# Side-chain swaps in a nanobody against an ASCH domain-containing protein

Our target is an ASCH domain-containing protein: MADKKEERRLVEGKYLMYKNRPLVREGNTICYGDMSEKCILVLEIISYKKVDGHEVPDTILIQIIDSKDPTRIIKQGTKEGLYDAFSMGVVWLDVALRQAD

Our starting nanobody, numbered sequentially along its chain, is: QVQLQESGGGLVQPGGSLRLSCAASGFTFSSYNMYWVRQAPEKGLEWVSTISSSRGRTYYKDSVKGRFTVSRDNAKNTLYLQMNSLKPEDAAQYYCARAKGGYTLNYENIYRGQGTQVTVSS

Modelled complex:
């Protein structure tokens, strides 16, 4: 499989499979997870910064959300940078999925 | 028309307390997750706290956890942020916020008011 993170920067709106879960980006929102499971990861870009003349995501809101009730937040935090935010978010998702209701 | 109006900011000494309020109108307040965000000079917007519409669960940025308390009064359409043990790094313009669409907010999907200034002098 190709490096899916680099492909996301070039093609928005397409989904990828990463570790057997869908990964999709729509503008400033990145969703990761299987809707048949109890929760999913949502990343929201809330600010950008310039690096070498290019705008890059800066502050990312990381949310673990109930897959059936998107107003129910299981866990939330922030990280700077999409890669670090995604890495942290995947850990949170895995923990949340292992916990009993 | 969605309107959010923050108030309650001011100047405090380190260790002091402030209570921020946000009056909301133009939407069914009880149906939305609400957020506190802040912005210091020359910095991007920073998330501070969230209170969910369902069950009123609360979430905090790690650096404010234990010092800040978010709450809401759905009968008064008002969001609150109690800030205790304030530090110089908490100084910022504070905004209450709601997503424009859906249930999460981002760079372009945000309603917020004019903000209220919190200044912490040493």
């Amino acid at each position: 499989m190709a490096d899916k993170k680099e492909e996301r920067r070039l093609v928005e709106g397409k989904y990828l499979m990463y570790k057997n879960r869908p990964l999709v980006r729509e503008g400033n929102t990145i969703c990761y997870g299987d809707m048949s499971e109890k929760c999913i990861l949502v990343l929201e870009i809330i600010s950008y910064k310039k690096v070498d003349g290019h705008e890059v995501p800066d502050t990312i809101l990381i949310q673990i959300i109930d897959s059936k009730d998107p107003t129910r937040i299981i866990k939330q935090g922030t990280k700077e940078g999409l890669y670090d935010a995604f890495s942290m978010g995947v850990v949170w998702l895995d923990v949340a999925l292992r916990q009993a209701d | 028309q969605v309107q959010l109006q923050e108030s309650g900011g001011g100047l405090v000494q380190p260790g002091g307390s402030l209570r921020l309020s946000c009056a909301a109108s133009g939407f069914t307040f009880s149906s939305y997750n609400m957020y506190w965000v802040r912005q210091a000079p020359e910095k991007g917007l920073e998330w501070v706290s969230t209170i969910s519409s369902s069950r009123g669960r609360t979430y905090y940025k790690d650096s404010v956890k234990g010092r800040f308390t978010v709450s809401r009064d759905n009968a008064k359409n008002t969001l609150y942020l109690q800030m205790n043990s304030l530090k110089p790094e908490d100084a910022a313009q504070y905004y209450c916020a709601r997503a424009k669409g859906g249930y999460t907010l981002n760079y372009e999907n945000i309603y917020r008011g004019q903000g209220t200034q919190v200044t912490v002098s040493s």

Every structure and change in binding we look at is a computational prediction, with nothing measured in the lab.

## Trial 1: R57W

We begin in CDR2 with R57W, which is predicted to diminish binding sharply. The arginine only grazes the target's I73, and with tryptophan the nanobody cannot be placed reliably on the target. So light a contact does not explain so large a loss. The starting design remains our template, the best design so far, on which the next swap is made.

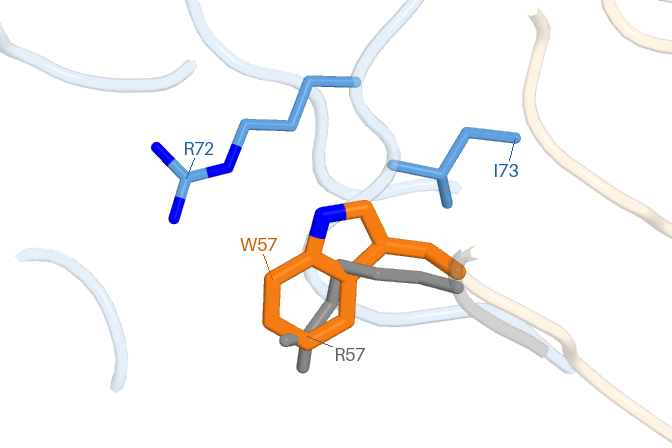
R57W beside target R72 and I73, with the old side chain in gray, the new one in orange and the target's residues in blue. The close-ups each come from a single predicted structure, whose polar contacts are dashed; the description keeps to bonds found in a majority of the models.

## Trial 2: S52G

With S52G, also in CDR2, predicted affinity decreases. The serine brushes the target's T71, while the glycine variant has no dependable binding geometry. Glycine frees the backbone as well as removing the side chain, so perhaps the loop holds its shape less well. We keep the serine.

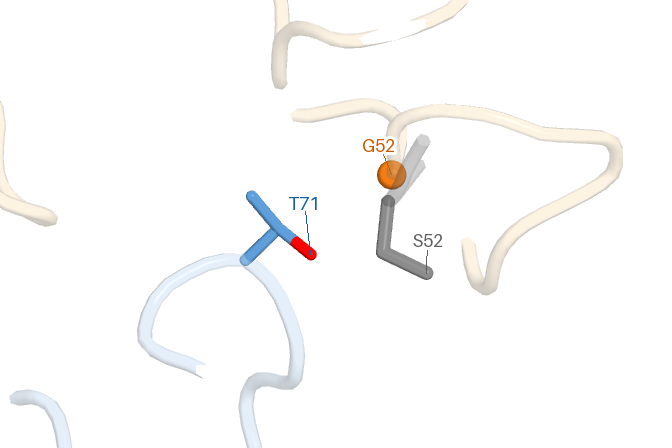
S52G, shown with the target's T71.

## Trial 3: Y59L

Further along CDR2, Y59L is predicted to diminish binding. The tyrosine lies against the target's I73 and Q76 and hydrogen-bonds to the backbone of I73. Leucine is hydrophobic but has neither the flat ring nor the hydroxyl. That plausibly accounts for the loss, though the new complex is too uncertain to inspect. The template stands.

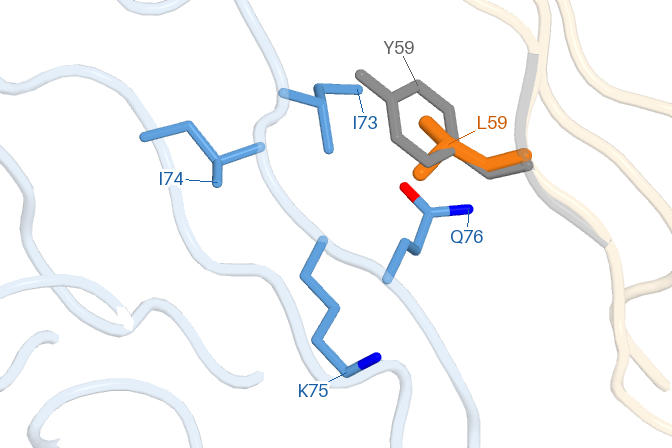
Y59L alongside target I73, I74, K75 and Q76.

## Trial 4: L105I

Now we move to CDR3, where L105I is predicted to boost binding greatly. Both side chains make only glancing contact with the target's E44, I46 and L61. Next door, the nanobody's T104 moves its hydrogen bond from target E44 to Q63. These contacts hardly explain the size of the gain, but isoleucine branches closer to the backbone and may favor a better-fitting loop shape. This variant becomes the template.

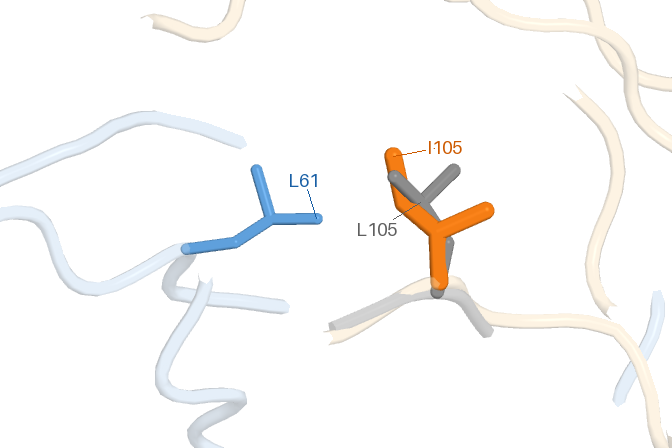
L105I next to the target's L61.

## Trial 5: N106D

One residue along, N106D makes predicted affinity decrease steeply. The asparagine rests against the target's N28 and E44 and hydrogen-bonds to T29 and E44. With aspartate, no trustworthy complex emerges. Think about the chemistry: the shape is nearly the same, but a hydrogen-bond donor gives way to a negative charge, which the target's glutamate would probably repel. Asparagine stays.

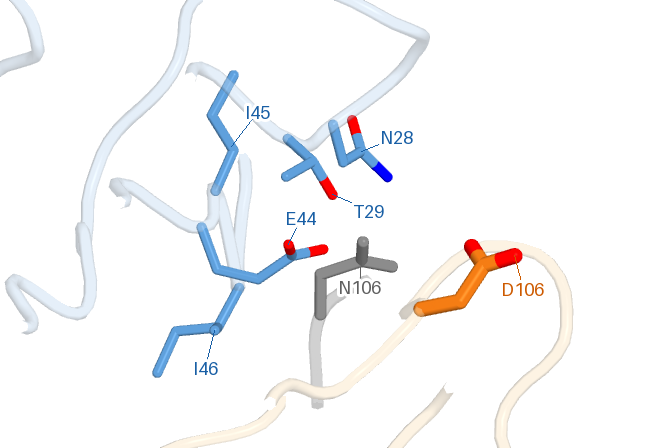
N106D among target N28, T29, E44, I45 and I46.

## Trial 6: S54D

Back in CDR2, S54D leaves predicted affinity essentially unchanged. The serine just reaches the target's T71, and the aspartate makes no lasting contact. There seems to be little to lose here, and the added charge finds no steady partner. We do not carry the swap forward.

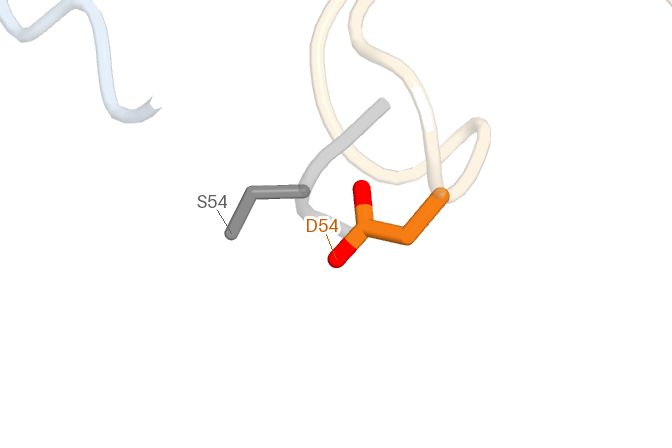
S54D, with the old binder laid onto the new pose and no target residue close enough to draw.

## Trial 7: S54T

At the same position, S54T has no appreciable effect on predicted binding. Threonine keeps the hydroxyl and adds a methyl group, yet it does not hold serine's faint contact with target T71. Together with the aspartate result, this suggests a tolerant spot at the rim of the interface. The template keeps S54.

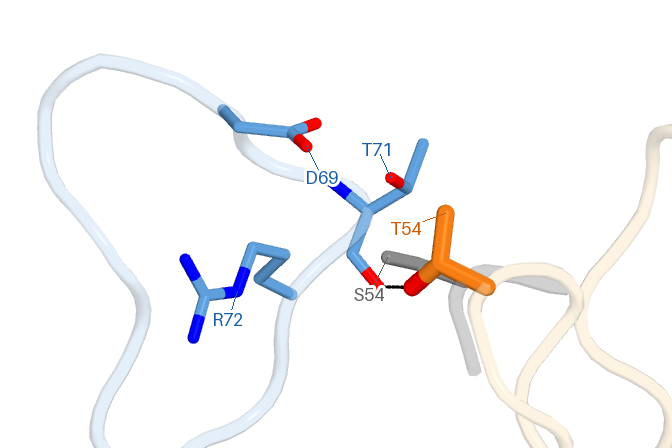
S54T near target D69, T71 and R72.

## Trial 8: Y103N

In CDR3, Y103N is predicted to diminish binding severely. The tyrosine leans on P70 and T71 in a target loop, whereas the asparagine variant has no convincing placement. It is tempting to conclude that the ring is essential, but a single swap cannot separate the cost of losing tyrosine from the cost of introducing asparagine. We retain Y103.

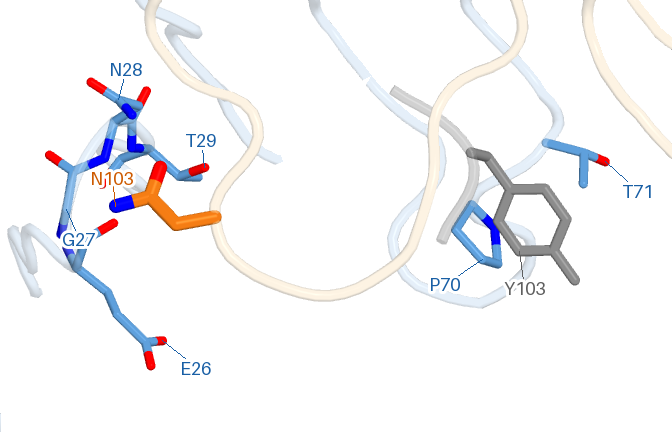
Y103N laid onto the earlier design's pose, with target E26, G27, N28, T29, P70 and T71.

## Trial 9: Y35R

Turning to CDR1, we try Y35R, and predicted affinity decreases markedly. In the template, this tyrosine lightly meets L61, Q63 and Q76 on the target's strands, and in the starting design it hydrogen-bonds to Q63. The arginine variant's position is unresolved. A flexible, charged side chain may be a poor match for these uncharged residues. The swap is dropped.

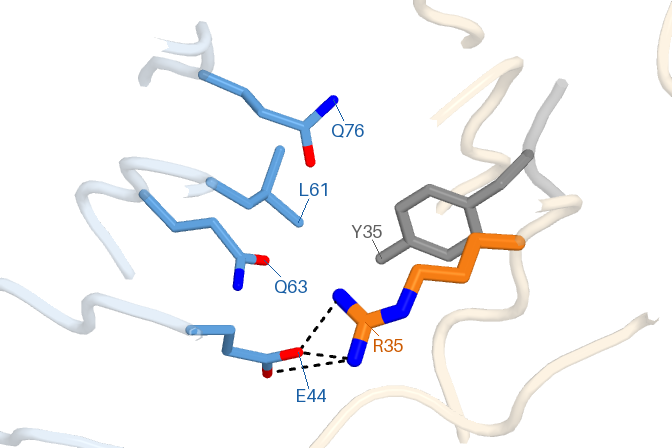
Y35R with target E44, L61, Q63 and Q76.

## Trial 10: Y107I

Y107I, in CDR3, is predicted to boost binding. Like the tyrosine, isoleucine sits against the target's I46 and Y48 and makes a backbone-to-backbone hydrogen bond with target I45. It also reaches target N28, which gains a hydrogen bond from the nanobody's E108. Meanwhile, the nanobody's T104 switches its bond from target Q63 back to E44. The compact side chain may let this stretch settle closer to N28. The template now carries L105I/Y107I.

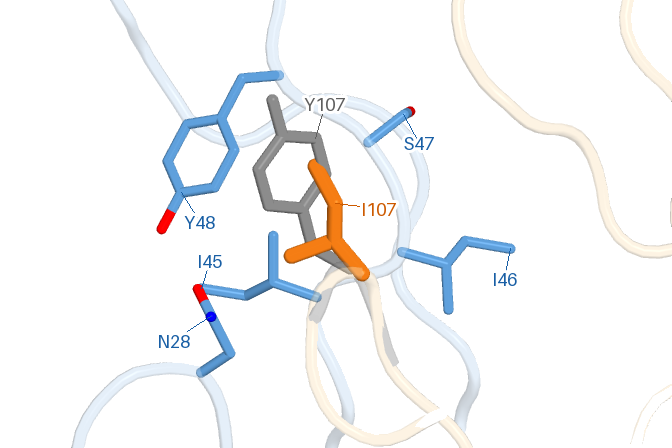
Y107I beside target N28, I45, I46, S47 and Y48.

## Trial 11: Y103S

We revisit CDR3 position 103 with Y103S, and predicted affinity holds about level. Tyrosine lies against target P70 and T71; serine keeps the T71 contact and hydrogen-bonds to the backbone of P70. The nanobody's R55 also comes near the target's similarly charged R72.

So the ring is dispensable, at least in this template. Serine's new bond may compensate in a way asparagine cannot, although the two swaps are made on different templates. With no clear gain, tyrosine stays.

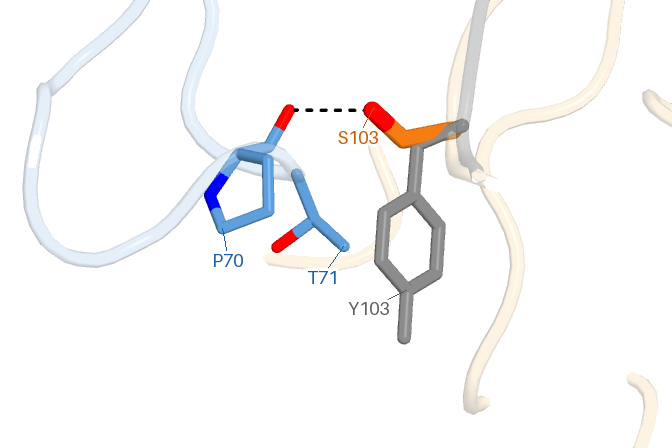
Y103S next to target P70 and T71.

## Trial 12: I105L

I105L restores the original CDR3 residue and is predicted to diminish binding strongly. Leucine actually presses against target L61, where isoleucine only skims E44, I46 and L61. The nanobody's T104 and E108 also gain packing against target V42 and N28, respectively. But the backbone hydrogen bond between nanobody I107 and target I45 disappears. Keeping the backbones aligned seems to matter more than the extra packing, and we keep isoleucine.

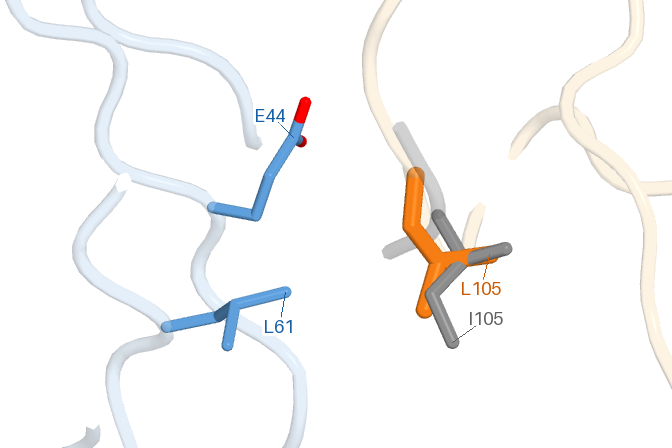
I105L with the target's E44 and L61.

## Trial 13: S52E

With S52E in CDR2, predicted affinity increases. Where serine scarcely reaches target T71, the longer glutamate lies along R72 and I73 and hydrogen-bonds to the I73 backbone. The nanobody's R55 now sits near target R72, and the negative charge may ease that meeting of positive groups. In CDR3, T104 trades its bond to target E44 for one to Q63. Our template becomes S52E/L105I/Y107I.

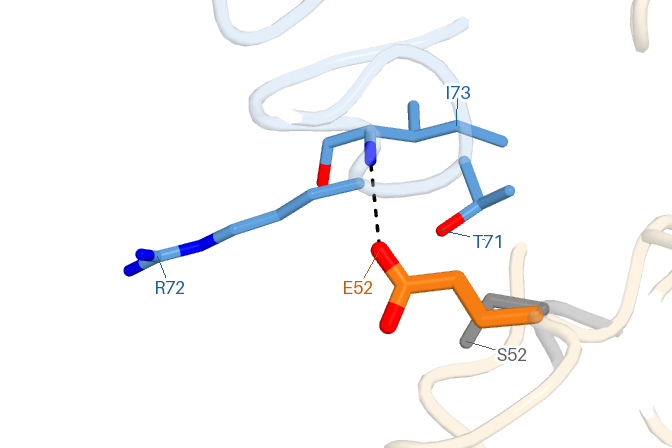
S52E alongside target T71, R72 and I73.

## Trial 14: N106T

Next comes N106T in CDR3, with a large decrease in predicted affinity. Threonine still fits against the target's N28 and E44, but asparagine's hydrogen bonds to T29 and E44 are gone. The nanobody's I107 loses touch with target N28, and its T104 bonds to E44 in place of Q63. Taken with N106D, this points to the amide itself as what the site needs. The template is unchanged.

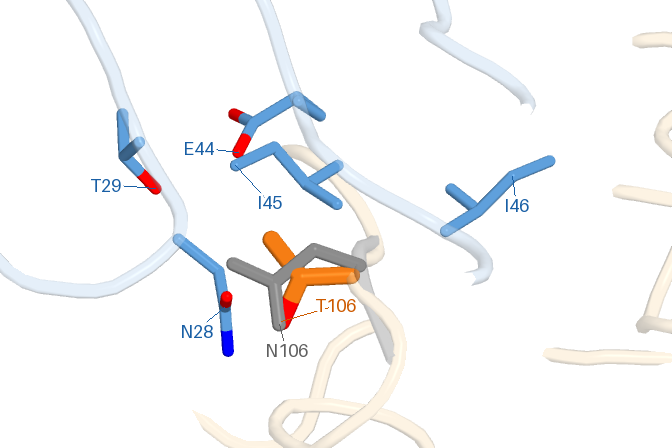
N106T among target N28, T29, E44, I45 and I46.

## Trial 15: I107L

At the neighboring position, I107L is predicted to diminish binding. Leucine preserves the backbone bond to target I45 and the packing against I46 and Y48. What goes missing is the contact with target N28, along with the hydrogen bond from the nanobody's E108 to that residue. Tyrosine lacks these too, which supports the idea that isoleucine's advantage lies in engaging N28. We stay with I107.

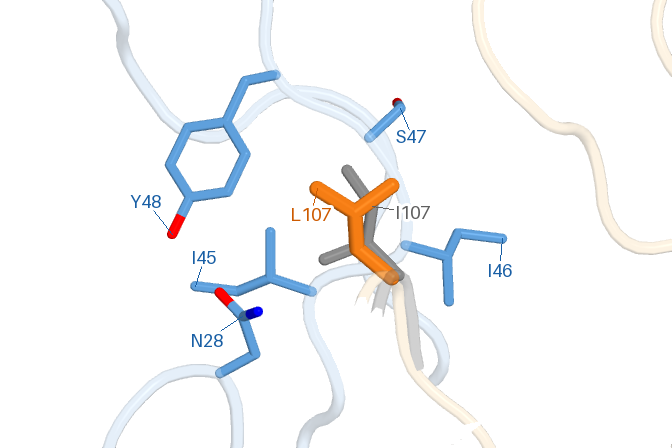
I107L beside target N28, I45, I46, S47 and Y48.

## Trial 16: R57K

In CDR2 we make R57K, and predicted affinity decreases sharply. Both residues are positive, and both merely brush the target's I73 and I74. Yet the nanobody shifts on the target: its Y103 leaves target T71 and meets I65, and its T104 loses both packing and hydrogen bonding with target Q63. Charge alone appears insufficient, though the local contacts do not tell us why arginine is preferred. R57 remains.

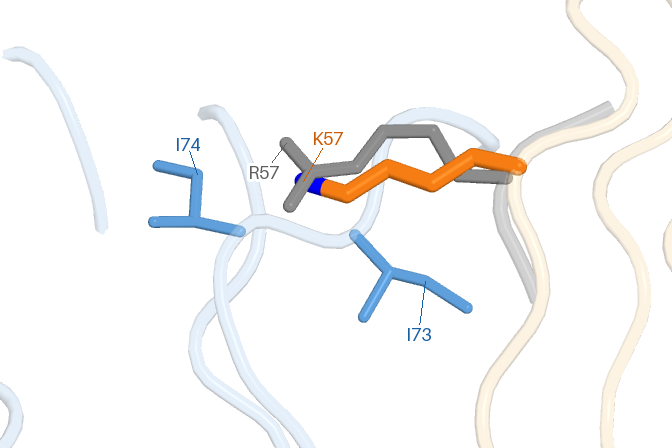
R57K near the target's I73 and I74.

## Trial 17: E52Y

E52Y, in the same loop, is predicted to diminish binding greatly. Tyrosine still lies against target R72 and I73, but lacks glutamate's charge and its hydrogen bond to the I73 backbone. Elsewhere, the nanobody's N33 loses its packing against target T71, while its T104 gains a bond to target E44. Simply filling this space is apparently no substitute for glutamate's polar interactions. We keep E52.

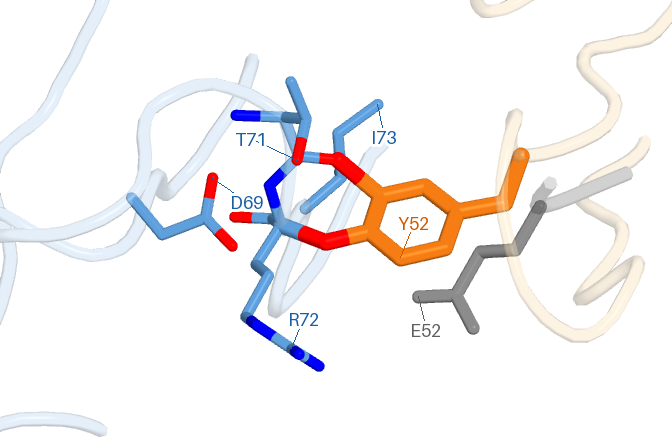
E52Y with target D69, T71, R72 and I73.

## Trial 18: I105N

With I105N in CDR3, predicted affinity decreases steeply. Isoleucine's light contacts with target E44, I46 and L61 give way to no persistent contact, and the nanobody changes position. Its Y103 leaves target T71 and meets target M35, and its T104 loses its hold on target Q63. Since leucine also fares poorly here, this position probably needs both hydrophobic character and isoleucine's particular branching. The swap is set aside.

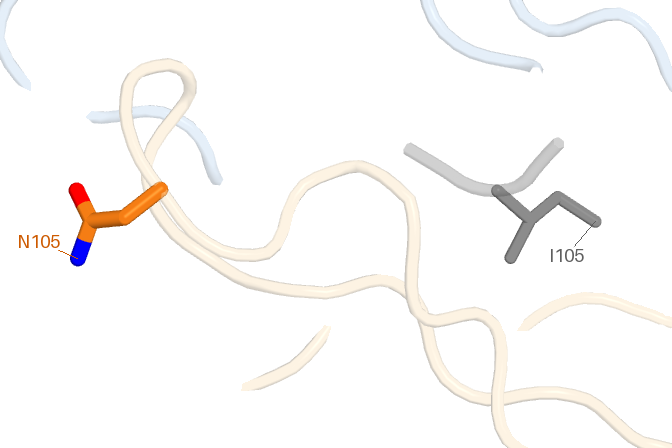
I105N, with the old binder laid onto the new pose and no target residue near enough to show.

## The best design and what this target wants

Our best design overall is S52E/L105I/Y107I, with a confidently modelled interface and a large increase in predicted affinity over the start.

Here is its sequence: QVQLQESGGGLVQPGGSLRLSCAASGFTFSSYNMYWVRQAPEKGLEWVSTIESSRGRTYYKDSVKGRFTVSRDNAKNTLYLQMNSLKPEDAAQYYCARAKGGYTINIENIYRGQGTQVTVSS

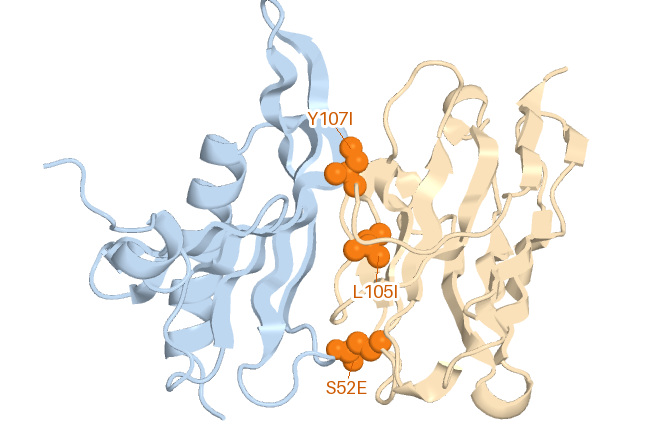
The final complex, with the target in pale blue, the nanobody in pale orange and the side chains of S52E/L105I/Y107I as orange spheres.

So what do the predictions favor? In CDR3, they favor isoleucine at 105, probably for loop shape, and asparagine at 106 to hydrogen-bond with target T29 and E44. At 107 they favor isoleucine, which pairs with the backbone of target I45 while touching N28, I46 and Y48.

In CDR2, they favor side chains that hydrogen-bond to the backbone of target I73, namely glutamate at 52 and tyrosine at 59. They also favor keeping the nanobody's R57 and Y35, modest as their contacts look. Its framework W47 covers target L61 and Q76 through T78, and its N33 and T50 bond to target T71 and Q76, respectively, though no swap tests these positions.

There is some freedom at nanobody position 54, and 103 accepts serine, though asparagine fares poorly. The predictions argue against losing the amide at 106, placing arginine at 35, or putting glycine or tyrosine at 52. They also warn against treating similar residues as interchangeable: leucine for isoleucine at 105 or 107, and lysine for arginine at 57, all diminish predicted binding.